# A nanobody against a VanZ-like domain

A methionine in a loop between helices marked the site studied here, on a VanZ-like domain-containing protein from Candidatus Roizmanbacteria. The neighbouring helices offered arginines, tyrosines and leucines.

The target sequence: MRKIMQIVYYWFPPLMWMGIIYFMSSQKSVSVTSDPVAEFVTFKTLHMIEYAFLFFLFYRAFHSLKNMQEYFFALYSFAIAISYSVTDELHQLLIPTRQGRIRDILFDMGGILIMYGIIRKVRLLRKLL

The starting nanobody (VHH): QVQLVESGGGSVQAGGSLRLSCAASGSDDDFLIMGWYRQAPGKQRELVAAIYLSGITMYADFVKGRFTISRDNAKNTVYLQMNSLKPEDTAVYYCKATGYDDDNFFGDKEYWGQGTQVTVSS

A model of the two together, with the target as the first chain:
């Protein structure tokens, strides 16, 4: 019973966030502003935050395992978050212009790396793991 | 250089108590995980208990509530309170700490203490 509750407590949040990303990805046709530069910056910033948070949630979930090998926790969290970013781009497009989509993945990778760097330097975030 | 120094080991009768301490020196950063392993002669080293900076604790199944791990982050020190000691708890107890590698953005570093002997007589 307590092991199941611990699994849900640590593993439900990243899975729930993946579902939220999928839902928002299905809705991204909505224009927020008429300025193309402002629209681009807004979308890329939100995308970076989405995947930075996904990385954090998985990194936190991996810390709940009986394993003191920090390198693997970070590696697996990077791999899962980046892989989900790739599948999200593929989900949005049946016939894509790959140059624009590659750029989206690179922004997501940047957001994930920034989050990891912040975790390494900010004690408060480390305490939430 | 980071150094982990264990103390508090010794000999005790079955049913007795010991409190192990492990102080880390040479680092200003908090360790993400600190914990205790033990190794009896002829056996493999095994996890006893670990505590995260978050305060989450993990115990091996054989502990069964007899041991309590705690940490003092201000002193970079981890404690293992061992109660109701049994002869099968006789082993060398090693402190382990894991932190980020300052020289490698993606890396971590593990540090081990020298070990402290715990002997439980029947």
């Amino acid at each position: 019973m307590r092991k199941i509750m611990q699994i849900v407590y640590y593993w439900f949040p990243p899975l729930m966030w993946m579902g939220i990303i999928y839902f928002m990805s299905s809705q991204k046709s909505v224009s927020v502003t008429s300025d193309p530069v402002a629209e681009f910056v807004t979308f890329k910033t939100l995308h970076m935050i989405e995947y930075a948070f996904l990385f954090f949630l998985f990194y936190r979930a991996f810390h709940s395992l009986k394993n003191m090998q920090e390198y693997f926790f970070a590696l697996y969290s990077f791999a899962i978050a980046i892989s989900y970013s790739v599948t999200d781009e593929l989900h949005q497009l049946l016939i894509p212009t790959r140059q624009g989509r590659i750029r989206d993945i690179l922004f997501d990778m940047g957001g994930i790396l920034i989050m990891y760097g912040i975790i390494r330097k900010v004690r408060l975030l480390r305490k939430l793991l | 250089q980071v150094q982990l120094v264990e103390s508090g080991g010794g000999s005790v009768q079955a049913g007795g108590s010991l409190r192990l301490s492990c102080a880390a020196s040479g680092s200003d950063d908090d360790f993400l995980i600190m914990g205790w392993y033990r190794q009896a002669p002829g056996k493999q080293r095994e996890l006893v208990a670990a505590i995260y900076l978050s305060g989450i604790t993990m115990y091996a199944d054989f502990v069964k509530g007899r041991f309590t791990i705690s940490r003092d982050n201000a002193k970079n020190t981890v404690y293992l309170q061992m109660n109701s000691l049994k002869p099968e708890d006789t082993a060398v107890y090693y402190c382990k700490a894991t932190g980020y590698d300052d020289d490698n953005f993606f890396g971590d570093k593990e540090y081990w203490g020298q070990g402290t002997q715990v002997t439980v007589s029947s």

Every complex described here was modelled, and every binding outcome was predicted from those models rather than measured. Numbering ran sequentially along each chain, not by an antibody scheme.

In the starting model, the methionine, target M68, lay against binder I33, Y37 and K96. CDR2 met the target around H63 to K66, CDR1 reached R123 and R126, and CDR3 stretched from E70 to Y116 and R120. Each variant was compared with its parent, the best design up to that point.

## CDR1 and the outer stretch of CDR3

The variant combining L32→T, F105→L and F106→L was predicted to bind the target worse. In the parent, CDR1's L32 rested against target E70 and R126. In CDR3, F105 covered target Y116, G117 and R120, while F106 met F78 and L113. Smaller side chains may have left these surfaces poorly covered, but the variant could not be placed reliably, and no single replacement could be blamed.

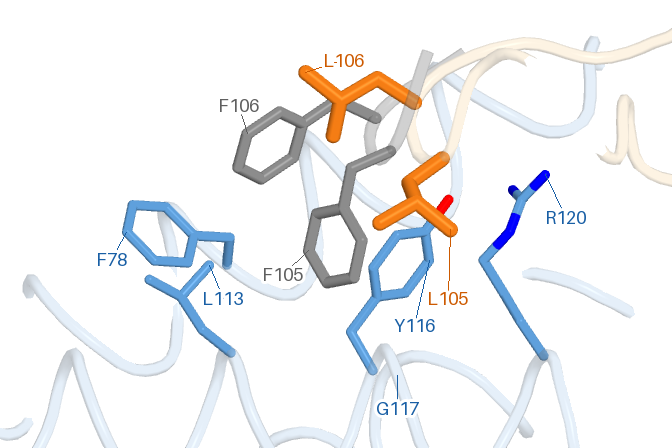
F105→L and F106→L are shown near target F78, L113, Y116 and R120, with old side chains gray, new ones orange and target residues blue. Throughout, dashed lines are the polar contacts of just the one model drawn; the description keeps to bonds found in a majority of the models.

When the binder was changed by E110→A, no net effect on binding was predicted. This CDR3 glutamate had only grazed target Q69, and alanine made no lasting contact, so little appeared to be lost or gained. The parent was kept.

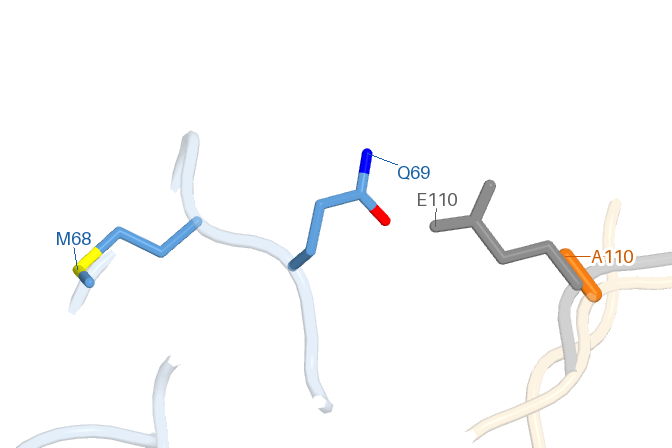
E110→A is shown beside target M68 and Q69.

What L32→F produced was weaker predicted binding. The leucine had fitted against target E70 and R126, whereas the variant had no dependable binding geometry. Since phenylalanine is also hydrophobic, size or shape probably mattered here.

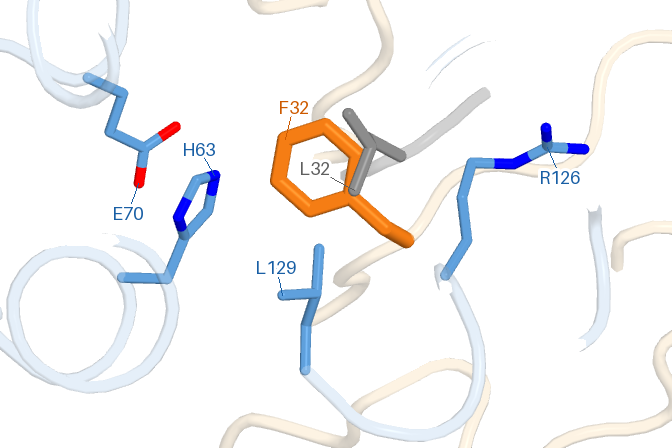
L32→F is shown among target H63, E70, R126 and L129.

Introducing D30→W and L32→H into CDR1 lowered the predicted affinity. Tryptophan removed the charge behind the salt bridge from binder D30 to target R123, and histidine put a polar ring in the leucine's place. Either could have been costly, but the model was too uncertain to show their contacts.

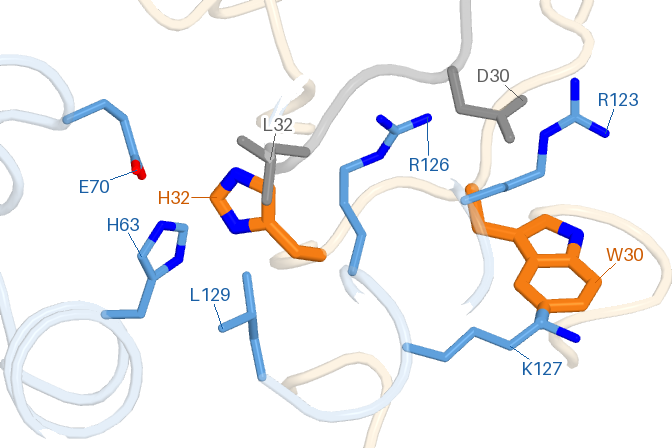
D30→W and L32→H are shown near target H63, E70, R123 and R126.

## The loops facing target H63 and R120

The variant carrying M58→Y, Y100→D and E110→D was computed to bind worse. CDR2's M58 had touched target K66, and binder E110 had been peripheral. CDR3's Y100 had hydrogen-bonded to target Y59 and leaned on R120 and R126. Aspartate might suit those arginines in charge, but it offers far less surface than a ring. With no trustworthy placement, that explanation remained tentative.

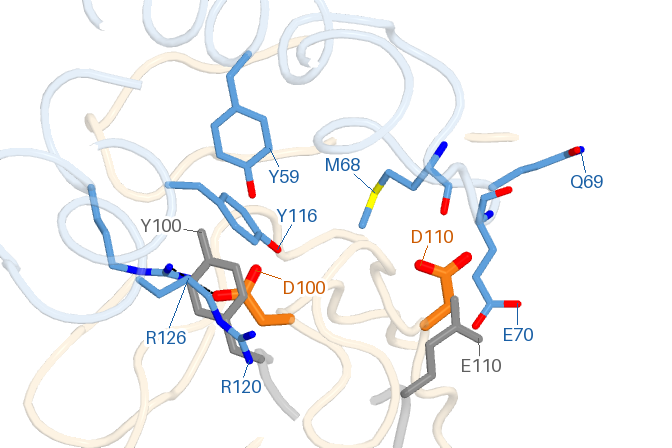
Y100→D and E110→D are shown with target Y59, Q69, R120 and R126.

The binder was next changed by T98→A, Y100→R and F105→L, and predicted binding was impaired. These CDR3 replacements trimmed the side chains that had met target E70 and Y116, and put a positive charge at a position facing target arginines. Lost packing and repulsion were both plausible, although no convincing complex emerged to distinguish them.

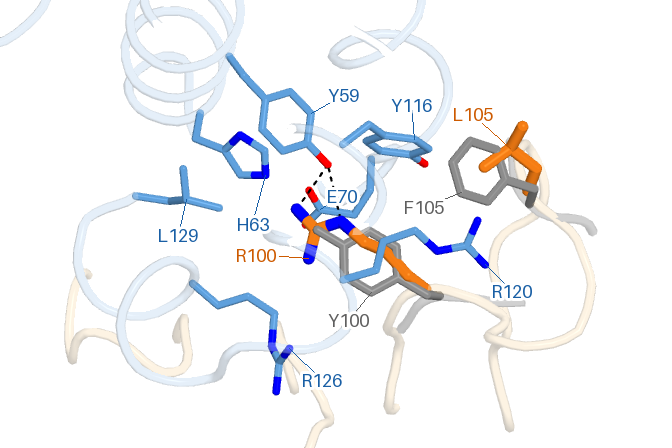
Y100→R and F105→L are shown near target Y59, Y116, R120 and R126.

L32→P produced weaker binding in the prediction. Proline lacks leucine's reach toward target E70 and R126 and restricts the backbone, so it may have disturbed CDR1. As with the other replacements at this position, the bound arrangement was unresolved.

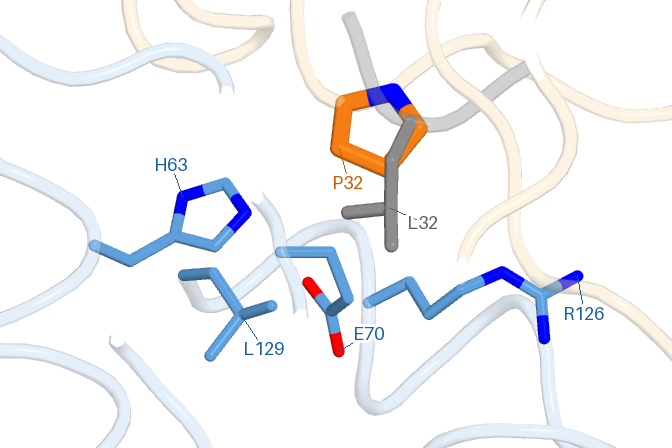
L32→P is shown among target H63, E70, R126 and L129.

Introducing Y52→R, Y100→L and D108→E raised the predicted affinity, and this variant replaced the starting design as parent. In CDR2, R52 kept the tyrosine's hydrogen bond to the backbone of target H63 and reached that of L129 instead of L65. Binder L100 stayed against target R120 but gave up R126 and the bond to Y59.

Binder E108, longer than the aspartate that had met target E70 and Y71, now hydrogen-bonded to target Y59 and H63. It may have taken over a polar role vacated by the tyrosine at 100, although the contributions were not separated. Elsewhere, binder L32 moved from target E70 to H63, binder K96 formed a salt bridge with E70, and binder F106 gained contact with Y116.

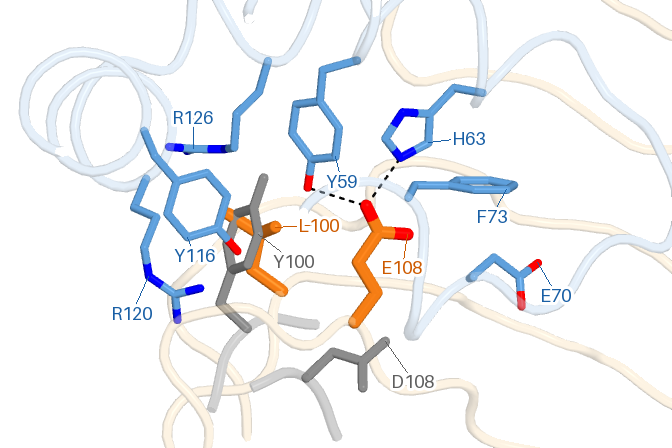
D108→E and Y100→L are shown with target Y59, H63, E70 and R120.

## The target loop from M68 to E70

The S54→G and T98→V variant was predicted to bind better and became the parent. CDR2 position 54 only brushed target K127 with either residue. In CDR3, threonine had lain against target E70, whereas valine, similar in size but nonpolar, settled against M68. A more hydrophobic setting for the methionine was a plausible benefit, though the glycine could also have contributed. Binder F106 added contact with target L75, while target E70 lost its salt bridge to binder K96 and its packing with E108.

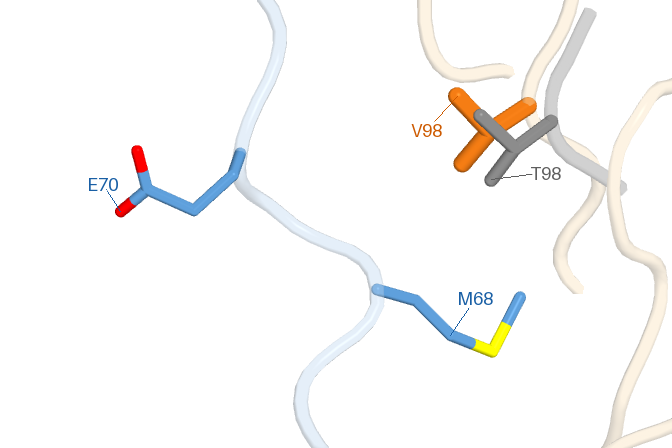
T98→V is shown beside target M68 and E70.

This parent was changed by E110→A, and predicted binding was enhanced. The glutamate had skimmed target M68 and Q69, but alanine nestled against E70 and hydrogen-bonded to it through its own backbone. Binder E108 shifted its packing from target H63 to E70 and bonded to the backbone of Y71 through its side chain instead of its main chain.

The same replacement had been neutral in the starting design. The intervening changes had perhaps positioned CDR3 so that a small, uncharged residue could approach the acidic E70. The alanine was carried forward.

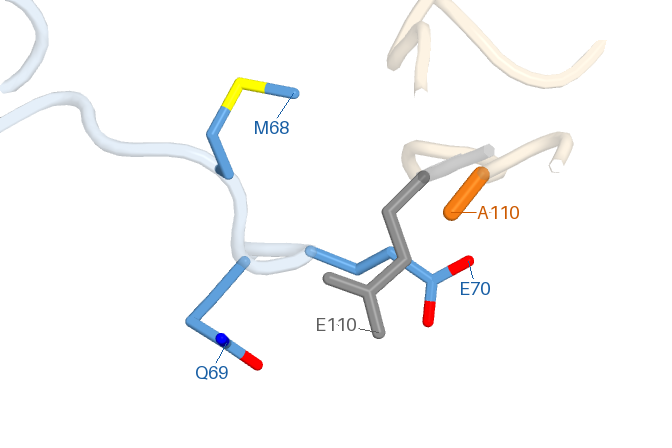
E110→A is shown with target M68, Q69 and E70.

## CDR3 along the target helices

Together, R52→K, L53→I and F106→G produced weaker predicted binding. In CDR2, lysine still bonded to the backbone of target H63, while isoleucine kept K127 but lost R126. The F106 ring had spanned target A74, L75, L113 and Y116, where glycine offered only a backbone hydrogen bond to Y116. Neighbouring binder F105 also lost its backbone bonds to Y116 and R120. Uncovering the hydrophobic patch and loosening the loop were likely costs, though neither was isolated.

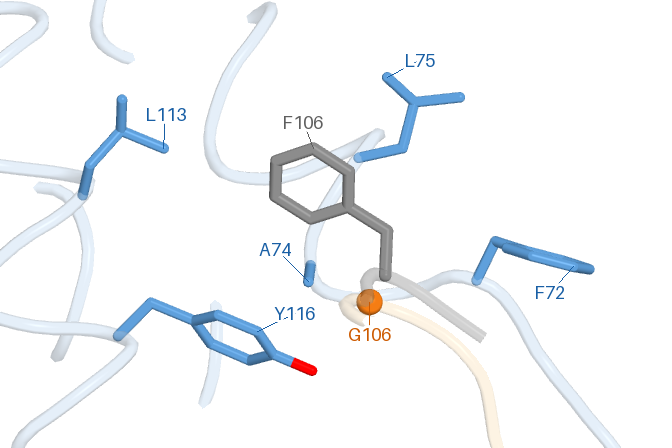
F106→G is shown against target A74, L75, L113 and Y116.

Introducing K109→L left the predicted affinity about the same. Both residues at this CDR3 position made only glancing contact with target E70, which suggested that the lysine's charge contributed little. The replacement was not adopted.

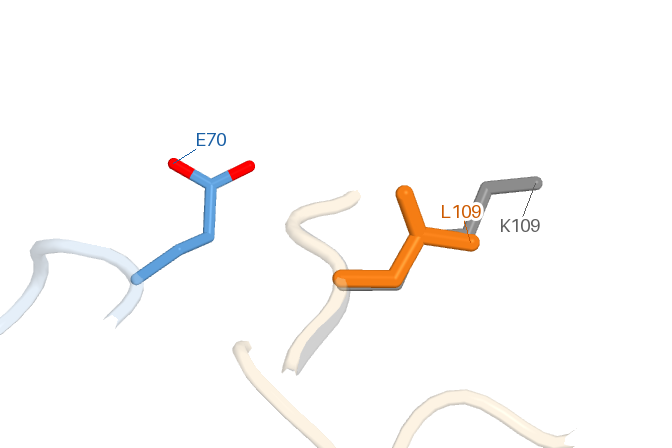
K109→L is shown beside target E70.

The M34→F and L100→Y variant was modelled as binding worse. In CDR1, phenylalanine lost the methionine's faint contact with target M68. The restored tyrosine recovered its bond to target Y59 and lay against Y116, R120 and R126. However, binder V98 left M68, and target R120 lost both its hydrogen bond to the backbone of binder D101 and its salt bridge to D102. The tyrosine's local gains seemed outweighed by these losses, which either replacement could have caused.

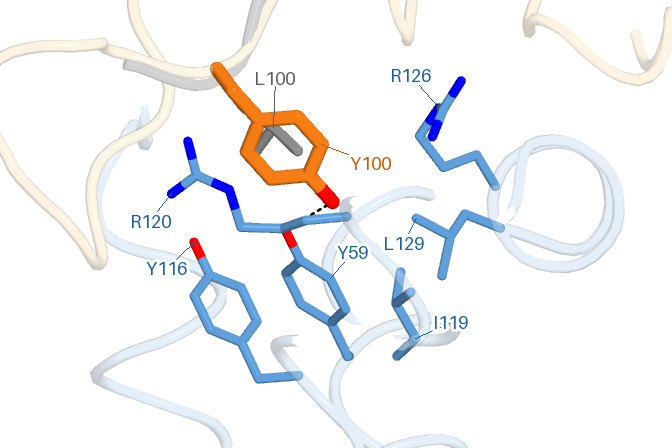
L100→Y is shown among target Y59, Y116, R120 and R126.

## The surroundings of target M68 and L75

The binder was changed by G35→H and F106→Y, and a large impairment of binding was predicted. CDR1's glycine had lain at the margin of target M68, and histidine found no stable contact. The binder shifted on the target, and its I33 and Y37 came away from M68, as though the added bulk had crowded the methionine out. Tyrosine at 106 retained only target Y116, perhaps because its hydroxyl suited the nonpolar patch poorly.

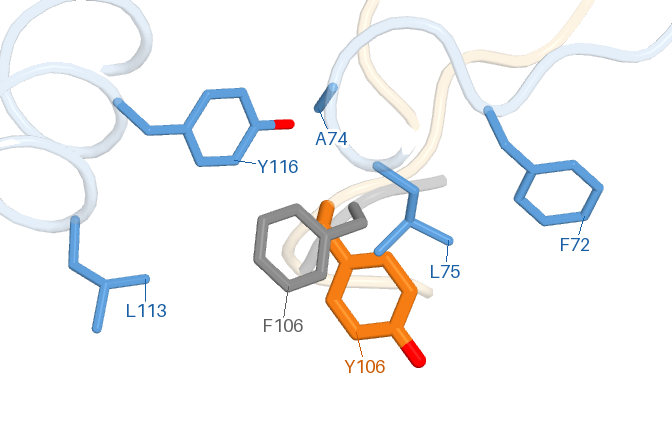
F106→Y is shown against target A74, L75, L113 and Y116.

What A50→I, K96→F and F106→L produced was far weaker predicted binding. CDR2's A50 and CDR3's K96 had both pressed against target M68, and the lysine had also hydrogen-bonded to its backbone. Neither bulkier replacement held a contact, and binder I33 and V98 lost M68 too. Leucine at 106 still covered target A74, L75 and Y116, reaching F78 instead of L113. Disruption around the methionine therefore seemed the likelier cause.

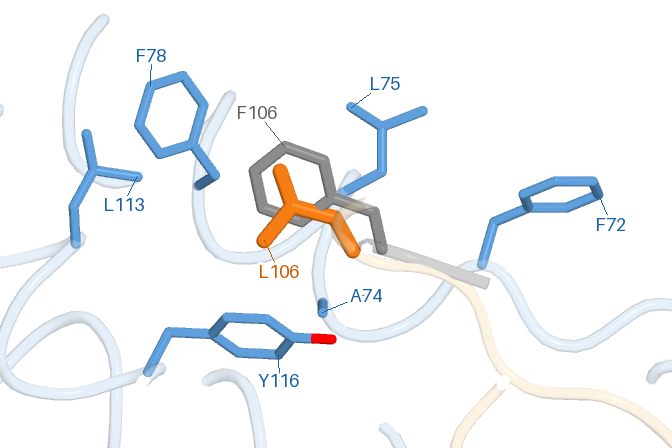
F106→L is shown with target A74, L75, F78, L113 and Y116.

## Binder positions 52 and 100

Introducing R52→Y and L100→A sharply lowered the predicted affinity. The arginine had bonded to the backbone of target H63 and rested on K66, while the leucine had covered R120. Tyrosine at 52 had been accommodated in the starting design, so the lost leucine surface was a reasonable suspect. The variant gave no reliable complex, however, and its contacts could not explain the size of the drop.

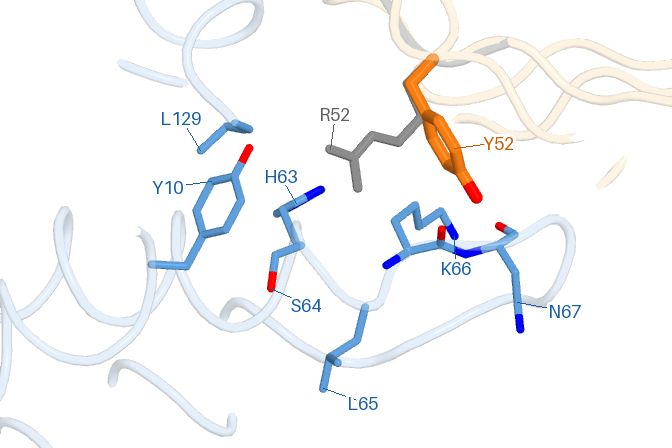
R52→Y, laid onto the parent's pose, is shown near target Y10, H63, L65 and K66.

## The interface as a whole

The best design carried Y52→R, S54→G, T98→V, Y100→L, D108→E and E110→A. It was predicted to bind far better than the starting nanobody, with moderate confidence in the modelled interface.

Its sequence: QVQLVESGGGSVQAGGSLRLSCAASGSDDDFLIMGWYRQAPGKQRELVAAIRLGGITMYADFVKGRFTISRDNAKNTVYLQMNSLKPEDTAVYYCKAVGLDDDNFFGEKAYWGQGTQVTVSS

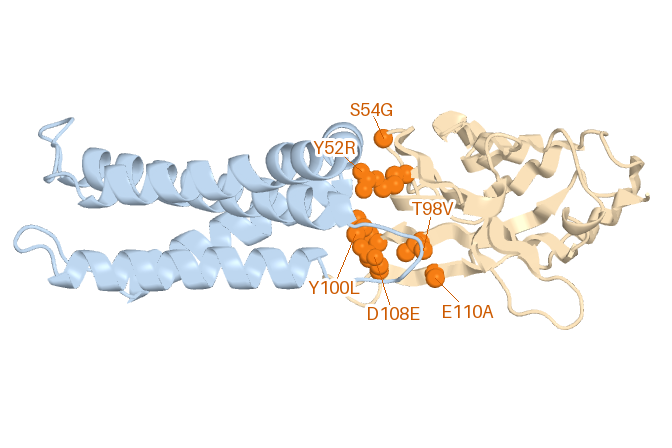
The final complex is shown with the target pale blue, the binder pale orange and the side chains that differ from the start as orange spheres.

The predictions favored a close fit around target M68, supplied by binder I33, Y37, A50, K96 and V98, with small residues at 35 and 50. They also favored a nonpolar side chain at 106, phenylalanine in the best design, over target A74, L75, L113 and Y116. Target R120 was best served by leucine at 100, an acidic D102 and backbone hydrogen bonds from D101 and F105.

Around these contacts, the preferred binder had aspartate at 30 for target R123 and R126, leucine at 32 and arginine at 52 near H63, glutamate at 108 for K66 and Y71, and, in the remodelled CDR3, alanine at 110 against E70. Many of these preferences rested on combined replacements. Within that limit, the predictions argued against replacing L32, crowding the methionine, putting a charged or very small residue at 100, or giving position 106 a glycine or a hydroxyl group.